Client: How can a small helical binder grip a surface where greasy and aromatic side chains lie among charged and polar ones? The target is a UPF0149 family protein from Pasteurellaceae, possibly a single domain of it, and the design is a 63-residue minibinder.

Target sequence: MMTMMDSNPLTEDELEELDQLILEYASEEDDRGIYSLVELDGFLTAILSSPTLIQPSQWLPRLWGYQEPQWKNKKALERYLDLIFRYYNELIDRLNRGKGVYYAQFEIRDFGDGEFFISEDWCITYMYGIELAGIQQLPKDIQPELDLIKYYSTLVEQPNEITNEELNRQAEKIENAALKIYQYVKDNLYKP

Starting binder: MVKITKEEFKKYGAGELKEELENIFEDFEDDGDESLEDLFKKVLDNLDKLNKKASEKKAELNQ

Consultant: It has to cover nonpolar surface while leaving charged and polar groups either a partner or access to water. Every structure and outcome here is predicted, and none comes from measurement.

Client: The binder's Phe25, in helix 2, rests against the target's Met2, Lys74 and Glu78, and its backbone hydrogen-bonds to Lys74. What verdict would you give Phe25Ile for binding the target?

Consultant: Very unfavourable; predicted binding falls far below that of the start. The mutant has no reliable placement on the target. A short, branched isoleucine probably cannot span the surface that the flat ring covers.

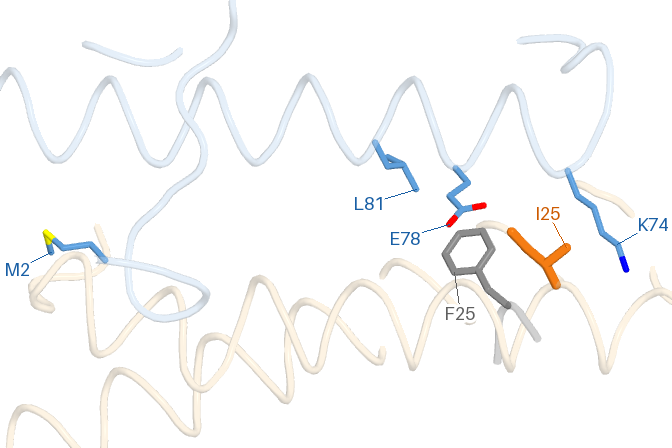
Phe25Ile near target Met2, Lys74, Glu78 and Leu81, with the old side chain gray, the new one orange and target residues blue. These views use one predicted model apiece and draw its polar contacts as dashes; the discussion ignores those that don't recur across predictions.

Client: The binder's Phe40, in helix 3, touches target Trp64, Glu68, Trp71, Leu77 and Leu81. How does Phe40Lys change affinity?

Consultant: It probably lowers it sharply, and the prediction settles on no dependable complex. The likely cost is burying a charge among tryptophans and leucines, even with a glutamate nearby.

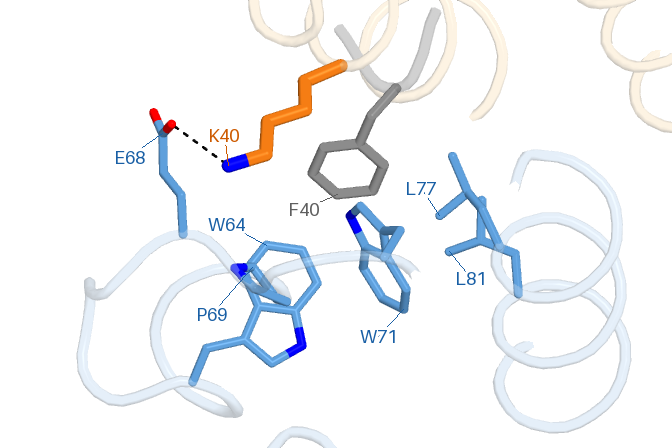
Phe40Lys with target Trp64, Glu68, Trp71, Leu77 and Leu81.

Client: Glu37, in the same binder helix, sits near the like charge of target Glu68. Should I expect Glu37Met to leave binding intact, or change it?

Consultant: Expect it to change much for the worse, with no trustworthy bound arrangement. Removing a repulsion would ordinarily help, so the contacts don't explain this.

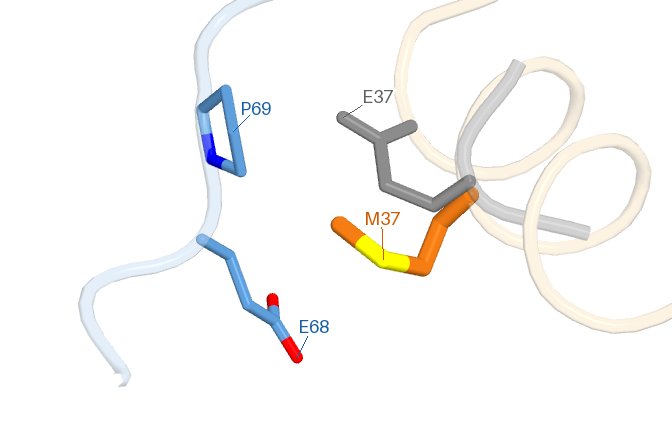
Glu37Met beside target Glu68 and Pro69.

Client: The binder's Leu39, also in helix 3, leans on target Lys74 and Leu77. True or false: Leu39Lys would boost affinity.

Consultant: False; predicted affinity drops steeply, and the binder's position becomes uncertain. The swap plausibly spoils a nonpolar contact while bringing a positive charge close to the target's Lys74.

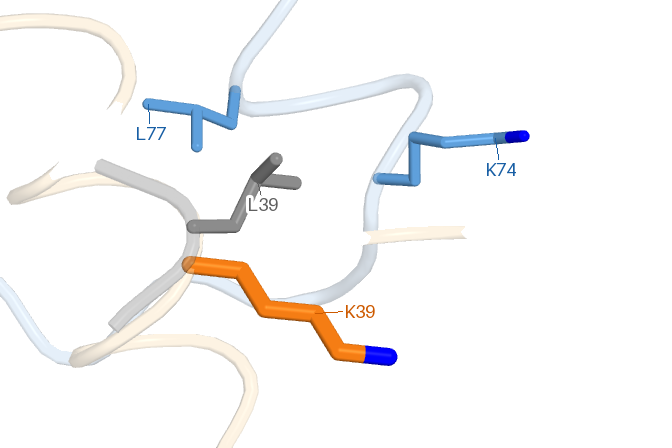
Leu39Lys, laid onto the earlier design's pose, with target Lys74 and Leu77.

Client: The binder's loop residue Phe28, like Phe25, touches target Lys74 and bonds to it through the backbone. What is your verdict on Phe25Leu/Phe28Met?

Consultant: Unfavourable; computed binding goes down a long way, and no convincing complex emerges. Flexible aliphatic chains may support that lysine less well than rings do, but I can't divide the blame between the swaps.

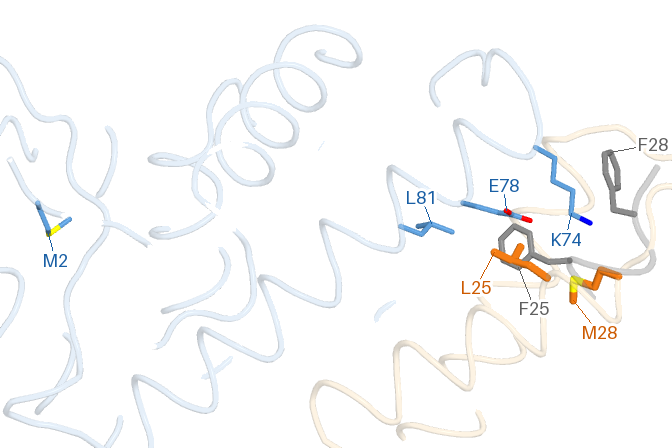
Phe25Leu/Phe28Met with target Met2, Lys74, Glu78 and Leu81.

Client: How does Phe25Tyr change affinity, at that same ring against target Met2, Lys74 and Glu78?

Consultant: It is predicted to lower it greatly, leaving no well-defined binding mode. Tyrosine adds only a hydroxyl, so I infer that the spot lacks room or a partner for one. The starting design remains the running best.

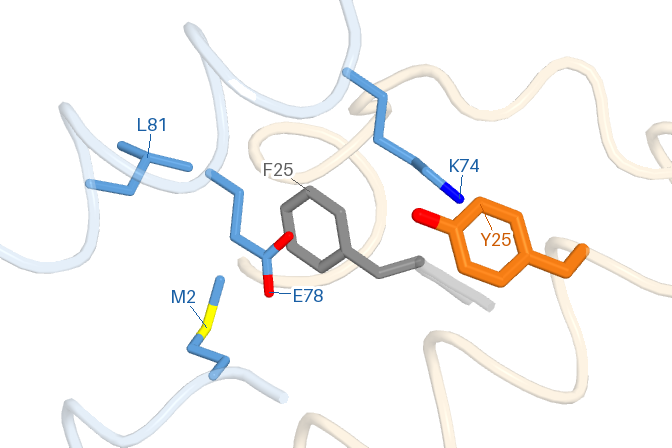
Phe25Tyr, superimposed on the earlier design's pose, with target Met2, Lys74, Glu78 and Leu81.

Client: The binder's Asn51, further along helix 3, touches target Pro56. Should I expect Asn51Gln to leave binding intact, or change it?

Consultant: Change it, much for the better in the prediction, so this mutant becomes the running best. Gln51 meets target Leu53 and hydrogen-bonds to Tyr88. Binder Met1 and Lys3 now reach target Ile92, with Lys3 also touching Asn89, while binder Leu44 and Leu50 lose target Leu60 and Met5, respectively. The longer amide may help this particular design settle differently, so the gain needn't come from the new bond itself.

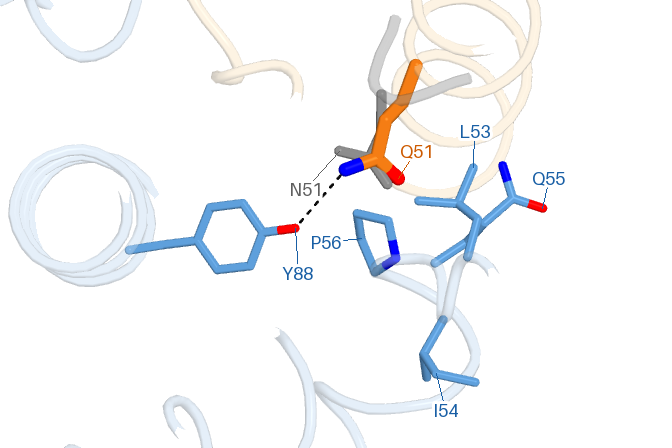
Asn51Gln with target Leu53, Gln55, Pro56 and Tyr88.

Client: Binder Ala59, late in helix 3, touches target Pro192, and Phe25 still lies against target Met2, Lys74 and Glu78. True or false: Phe25Tyr/Ala59Arg would boost affinity.

Consultant: False; modelled affinity falls heavily, with no credible docking. Phe25Tyr is damaging alone in the starting design and could account for this, so the arginine's effect is unknown.

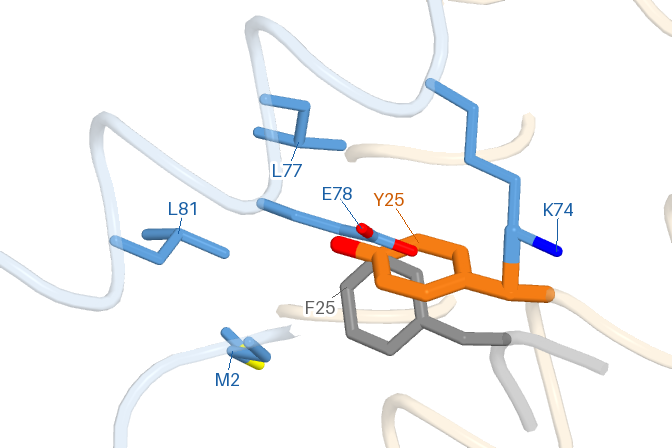
Phe25Tyr with target Met2, Lys74, Leu77, Glu78 and Leu81.

Client: Ile4, in the binder's opening loop, contacts target Phe85 and Tyr88, and its backbone bonds to Asn89. Glu8, in binder helix 1, has no lasting target contact. What verdict would you give Ile4Phe/Glu8Ser?

Consultant: Very favourable; predicted binding rises greatly, and both swaps join Gln51 in the running best. Phe4 keeps those contacts and adds target Pro56, while Ser8 makes no steady contact. Binder Leu44 regains target Leu60, though binder Leu39 and Ala59 lose target Lys74 and Pro192, respectively. A ring plausibly fills this proline and aromatic patch better, but the two swaps share the result.

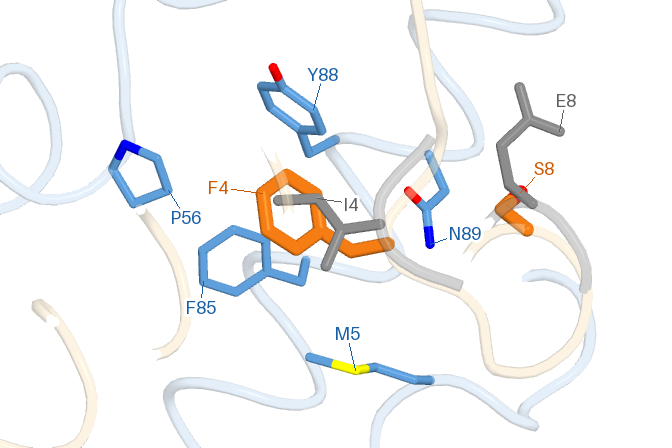
Ile4Phe/Glu8Ser with target Met5, Pro56, Phe85, Tyr88 and Asn89.

Client: The binder's Lys18, in helix 2, lies against target Met5. How does Lys18Trp change affinity?

Consultant: It probably raises it, by the prediction, and Trp18 is carried forward. The indole touches both Met2 and Met5 of the target. Binder Phe25 gains target Met4, and target Met5 picks up binder Leu47 while losing binder Phe9 and a backbone bond to binder Lys6. A broad ring likely gives these flexible methionines more nonpolar surface to gather on.

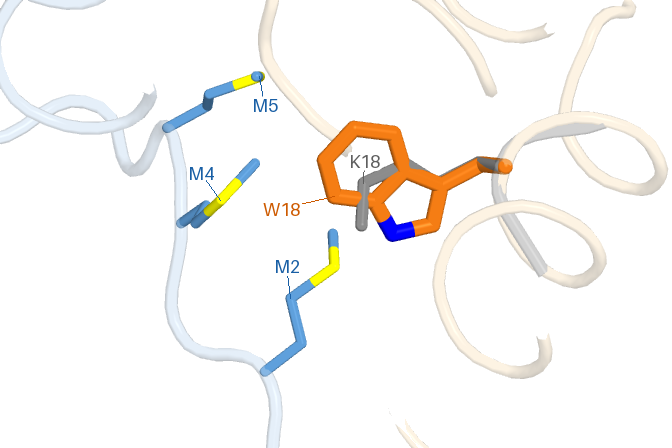
Lys18Trp with target Met2, Met4 and Met5.

Client: Binder Phe40 now touches target Trp64, Glu68, Trp71 and Leu77. Should I expect Phe40Ile to leave binding intact, or change it?

Consultant: Expect it to stay about intact; the running best keeps Phe40. Ile40 holds both tryptophans and the leucine, while target Glu68 rests against binder Glu37 instead. This patch apparently accepts a nonpolar side chain without a ring.

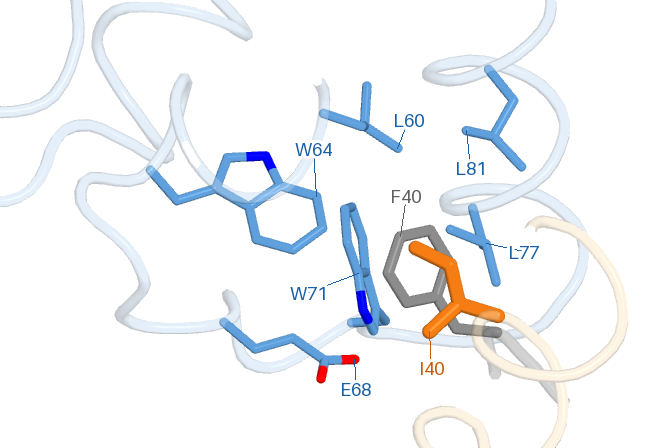
Phe40Ile with target Trp64, Glu68, Trp71 and Leu77.

Client: True or false: Phe40Leu, in that same patch, would boost affinity.

Consultant: False; computed affinity stays level, and the swap is left behind. Leu40 keeps the ring's partners and adds target Leu81, and binder Glu37 again touches target Glu68. Leucine seems to supply comparable greasy bulk.

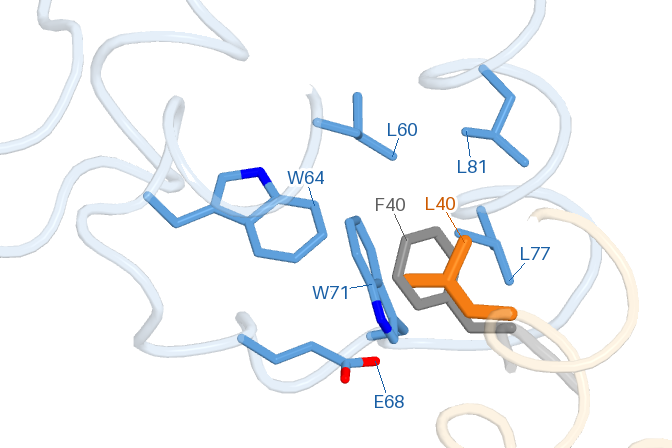
Phe40Leu with target Trp64, Glu68, Trp71, Leu77 and Leu81.

Client: The binder's loop residue Lys3 touches target Asn89 and Ile92 and forms a salt bridge with Asp93. What is your verdict on Lys3His?

Consultant: Neutral; predicted binding is flat, so Lys3 stays. His3 touches the same residues and hydrogen-bonds to target Asp93. Salt bridges near solvent often contribute little net energy, which may be why this one is replaceable.

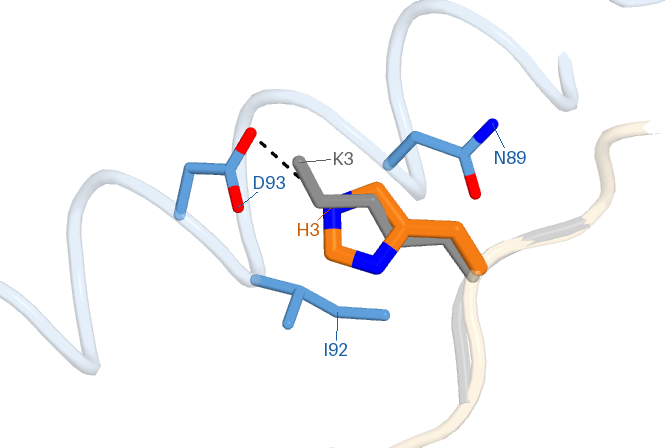
Lys3His with target Asn89, Ile92 and Asp93.

Client: Binder Lys6, in helix 1, only grazes target Met5. How does Lys6Arg change affinity?

Consultant: It probably leaves it unchanged, as modelled, and the running best stands. Arg6 brushes that methionine just as lightly. Keeping the same charge at the fringe presumably alters little.

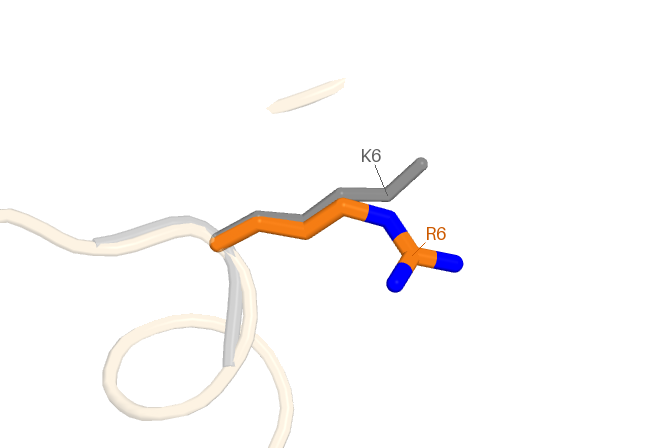
Lys6Arg, with no target residue close enough to be drawn.

Client: Take binder Lys3, paired with target Asp93, and binder Phe40, against the target's tryptophans. Should I expect Lys3Tyr/Phe40Tyr to leave binding intact, or change it?

Consultant: Leave it intact, by the prediction, and neither swap is kept. Tyr3 lies against target Asn89, Ile92 and Asp93 without the salt bridge. Tyr40 keeps the phenylalanine's partners, and binder Leu39 regains target Lys74. Position 40 seems able to accommodate a hydroxyl, unlike position 25, although the two swaps could offset each other.

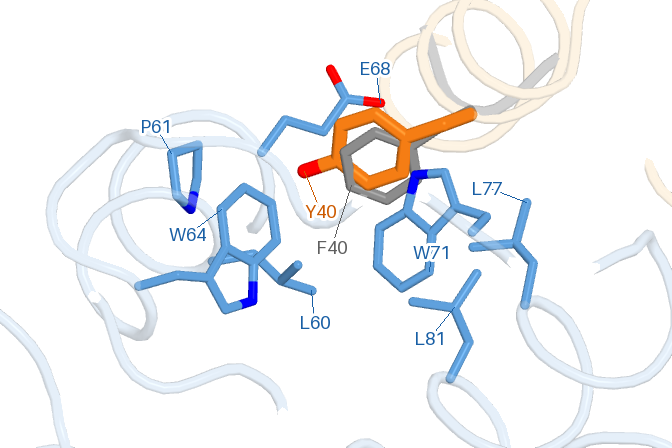
Phe40Tyr with target Trp64, Glu68, Trp71 and Leu77.

Client: Binder Phe4 sits against target Pro56, Phe85 and Tyr88, with its backbone bonded to Asn89. True or false: Phe4Gln would boost affinity.

Consultant: False; predicted affinity goes down sharply, so Phe4 stays. Gln4 loses target Pro56 but keeps the rest, and binder Leu21 and Phe40 gain target Met4 and Leu81, respectively. A polar amide is probably a poor match for this nonpolar patch. Since Ser8 is still present, this mutant shows that side chain 4 matters in its own right.

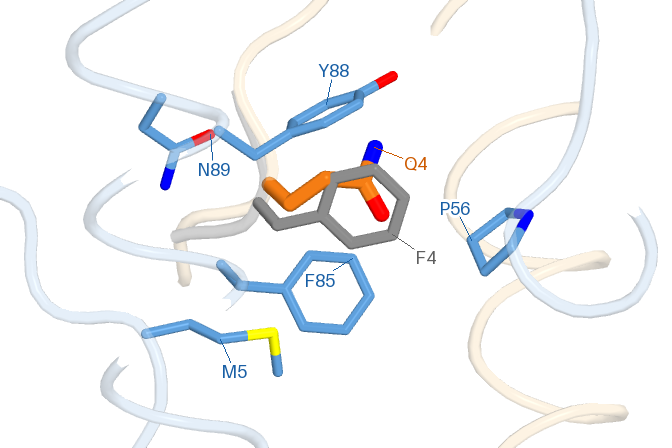
Phe4Gln with target Pro56, Phe85, Tyr88 and Asn89.

Client: Binder Gln51 now touches target Leu53 and Gln55 and bonds to Tyr88, while Phe40 occupies the tryptophan patch. What verdict would you give Phe40Trp/Gln51Ser?

Consultant: Neutral; modelled binding is flat, and the running best is unchanged. Trp40 adds target Leu60 and Leu81. Ser51 touches only target Pro56, and binder Ser55 takes up target Leu53. Either the bond to Tyr88 is dispensable in this design, or the added packing compensates.

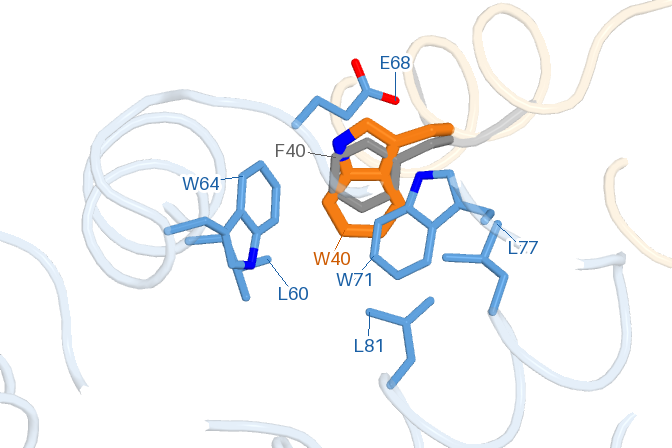
Phe40Trp with target Leu60, Trp64, Glu68, Trp71, Leu77 and Leu81.

Client: Binder Asp45, in helix 3, has no persistent target contact, and Gln51 has the partners just described. How does Asp45Pro/Gln51His change affinity?

Consultant: It is predicted to leave it about unchanged, so neither swap is adopted. His51 touches target Leu53 and Pro56 without bonding to Tyr88, and Pro45 makes no steady contact. Binder Lys52 and Ser55 also reach target Leu53, and binder Glu37 is no longer close to target Glu68. Packing may again substitute for the bond. Proline usually strains a helix, and the contacts don't explain its tolerance here.

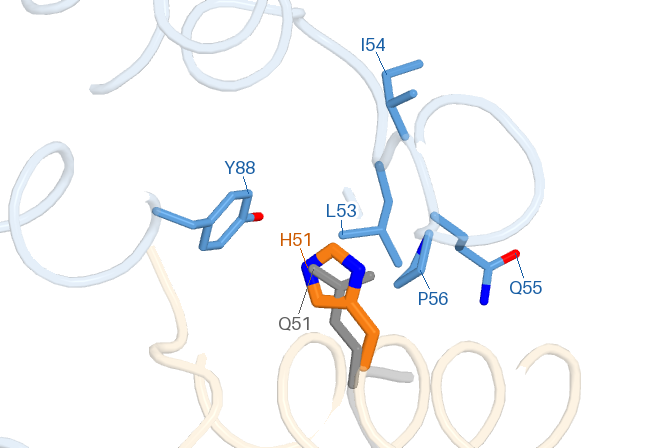
Gln51His with target Leu53, Gln55, Pro56 and Tyr88.

Client: Which design comes out best overall?

Consultant: The one carrying Ile4Phe/Glu8Ser/Lys18Trp/Asn51Gln. It is predicted to bind far better than the start, with a confidently modelled interface.

Final binder: MVKFTKESFKKYGAGELWEELENIFEDFEDDGDESLEDLFKKVLDNLDKLQKKASEKKAELNQ

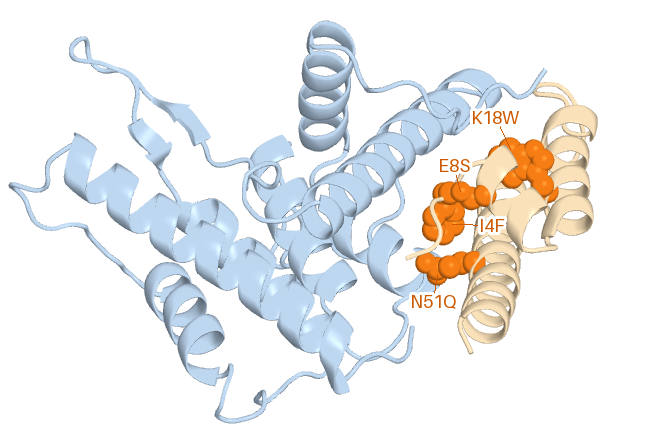
The whole final complex, with the target pale blue, the binder pale orange and the side chains that differ from the start as orange spheres.

Client: So what does this target want from a binder?

Consultant: The predictions favour well-fitted nonpolar side chains on several patches. Binder Phe4 suits target Pro56, Phe85 and Tyr88, and binder Trp18 suits target Met2 and Met5. Position 25 prefers phenylalanine to every alternative tried, with its backbone and that of binder Phe28 bonding to target Lys74. Position 40, against target Trp64 and Trp71, is more permissive in the improved design, taking isoleucine or leucine and, in paired swaps, tyrosine or tryptophan.

Among the binder's polar positions, glutamine is favoured over asparagine at 51, though serine and histidine hold level alongside other swaps, and the changes tried at 3 and 6 make little difference. The predictions argue against lysine at 39 or 40, glutamine at 4, reshaping the ring at 25, and methionine in place of Glu37, however awkward that charge looks.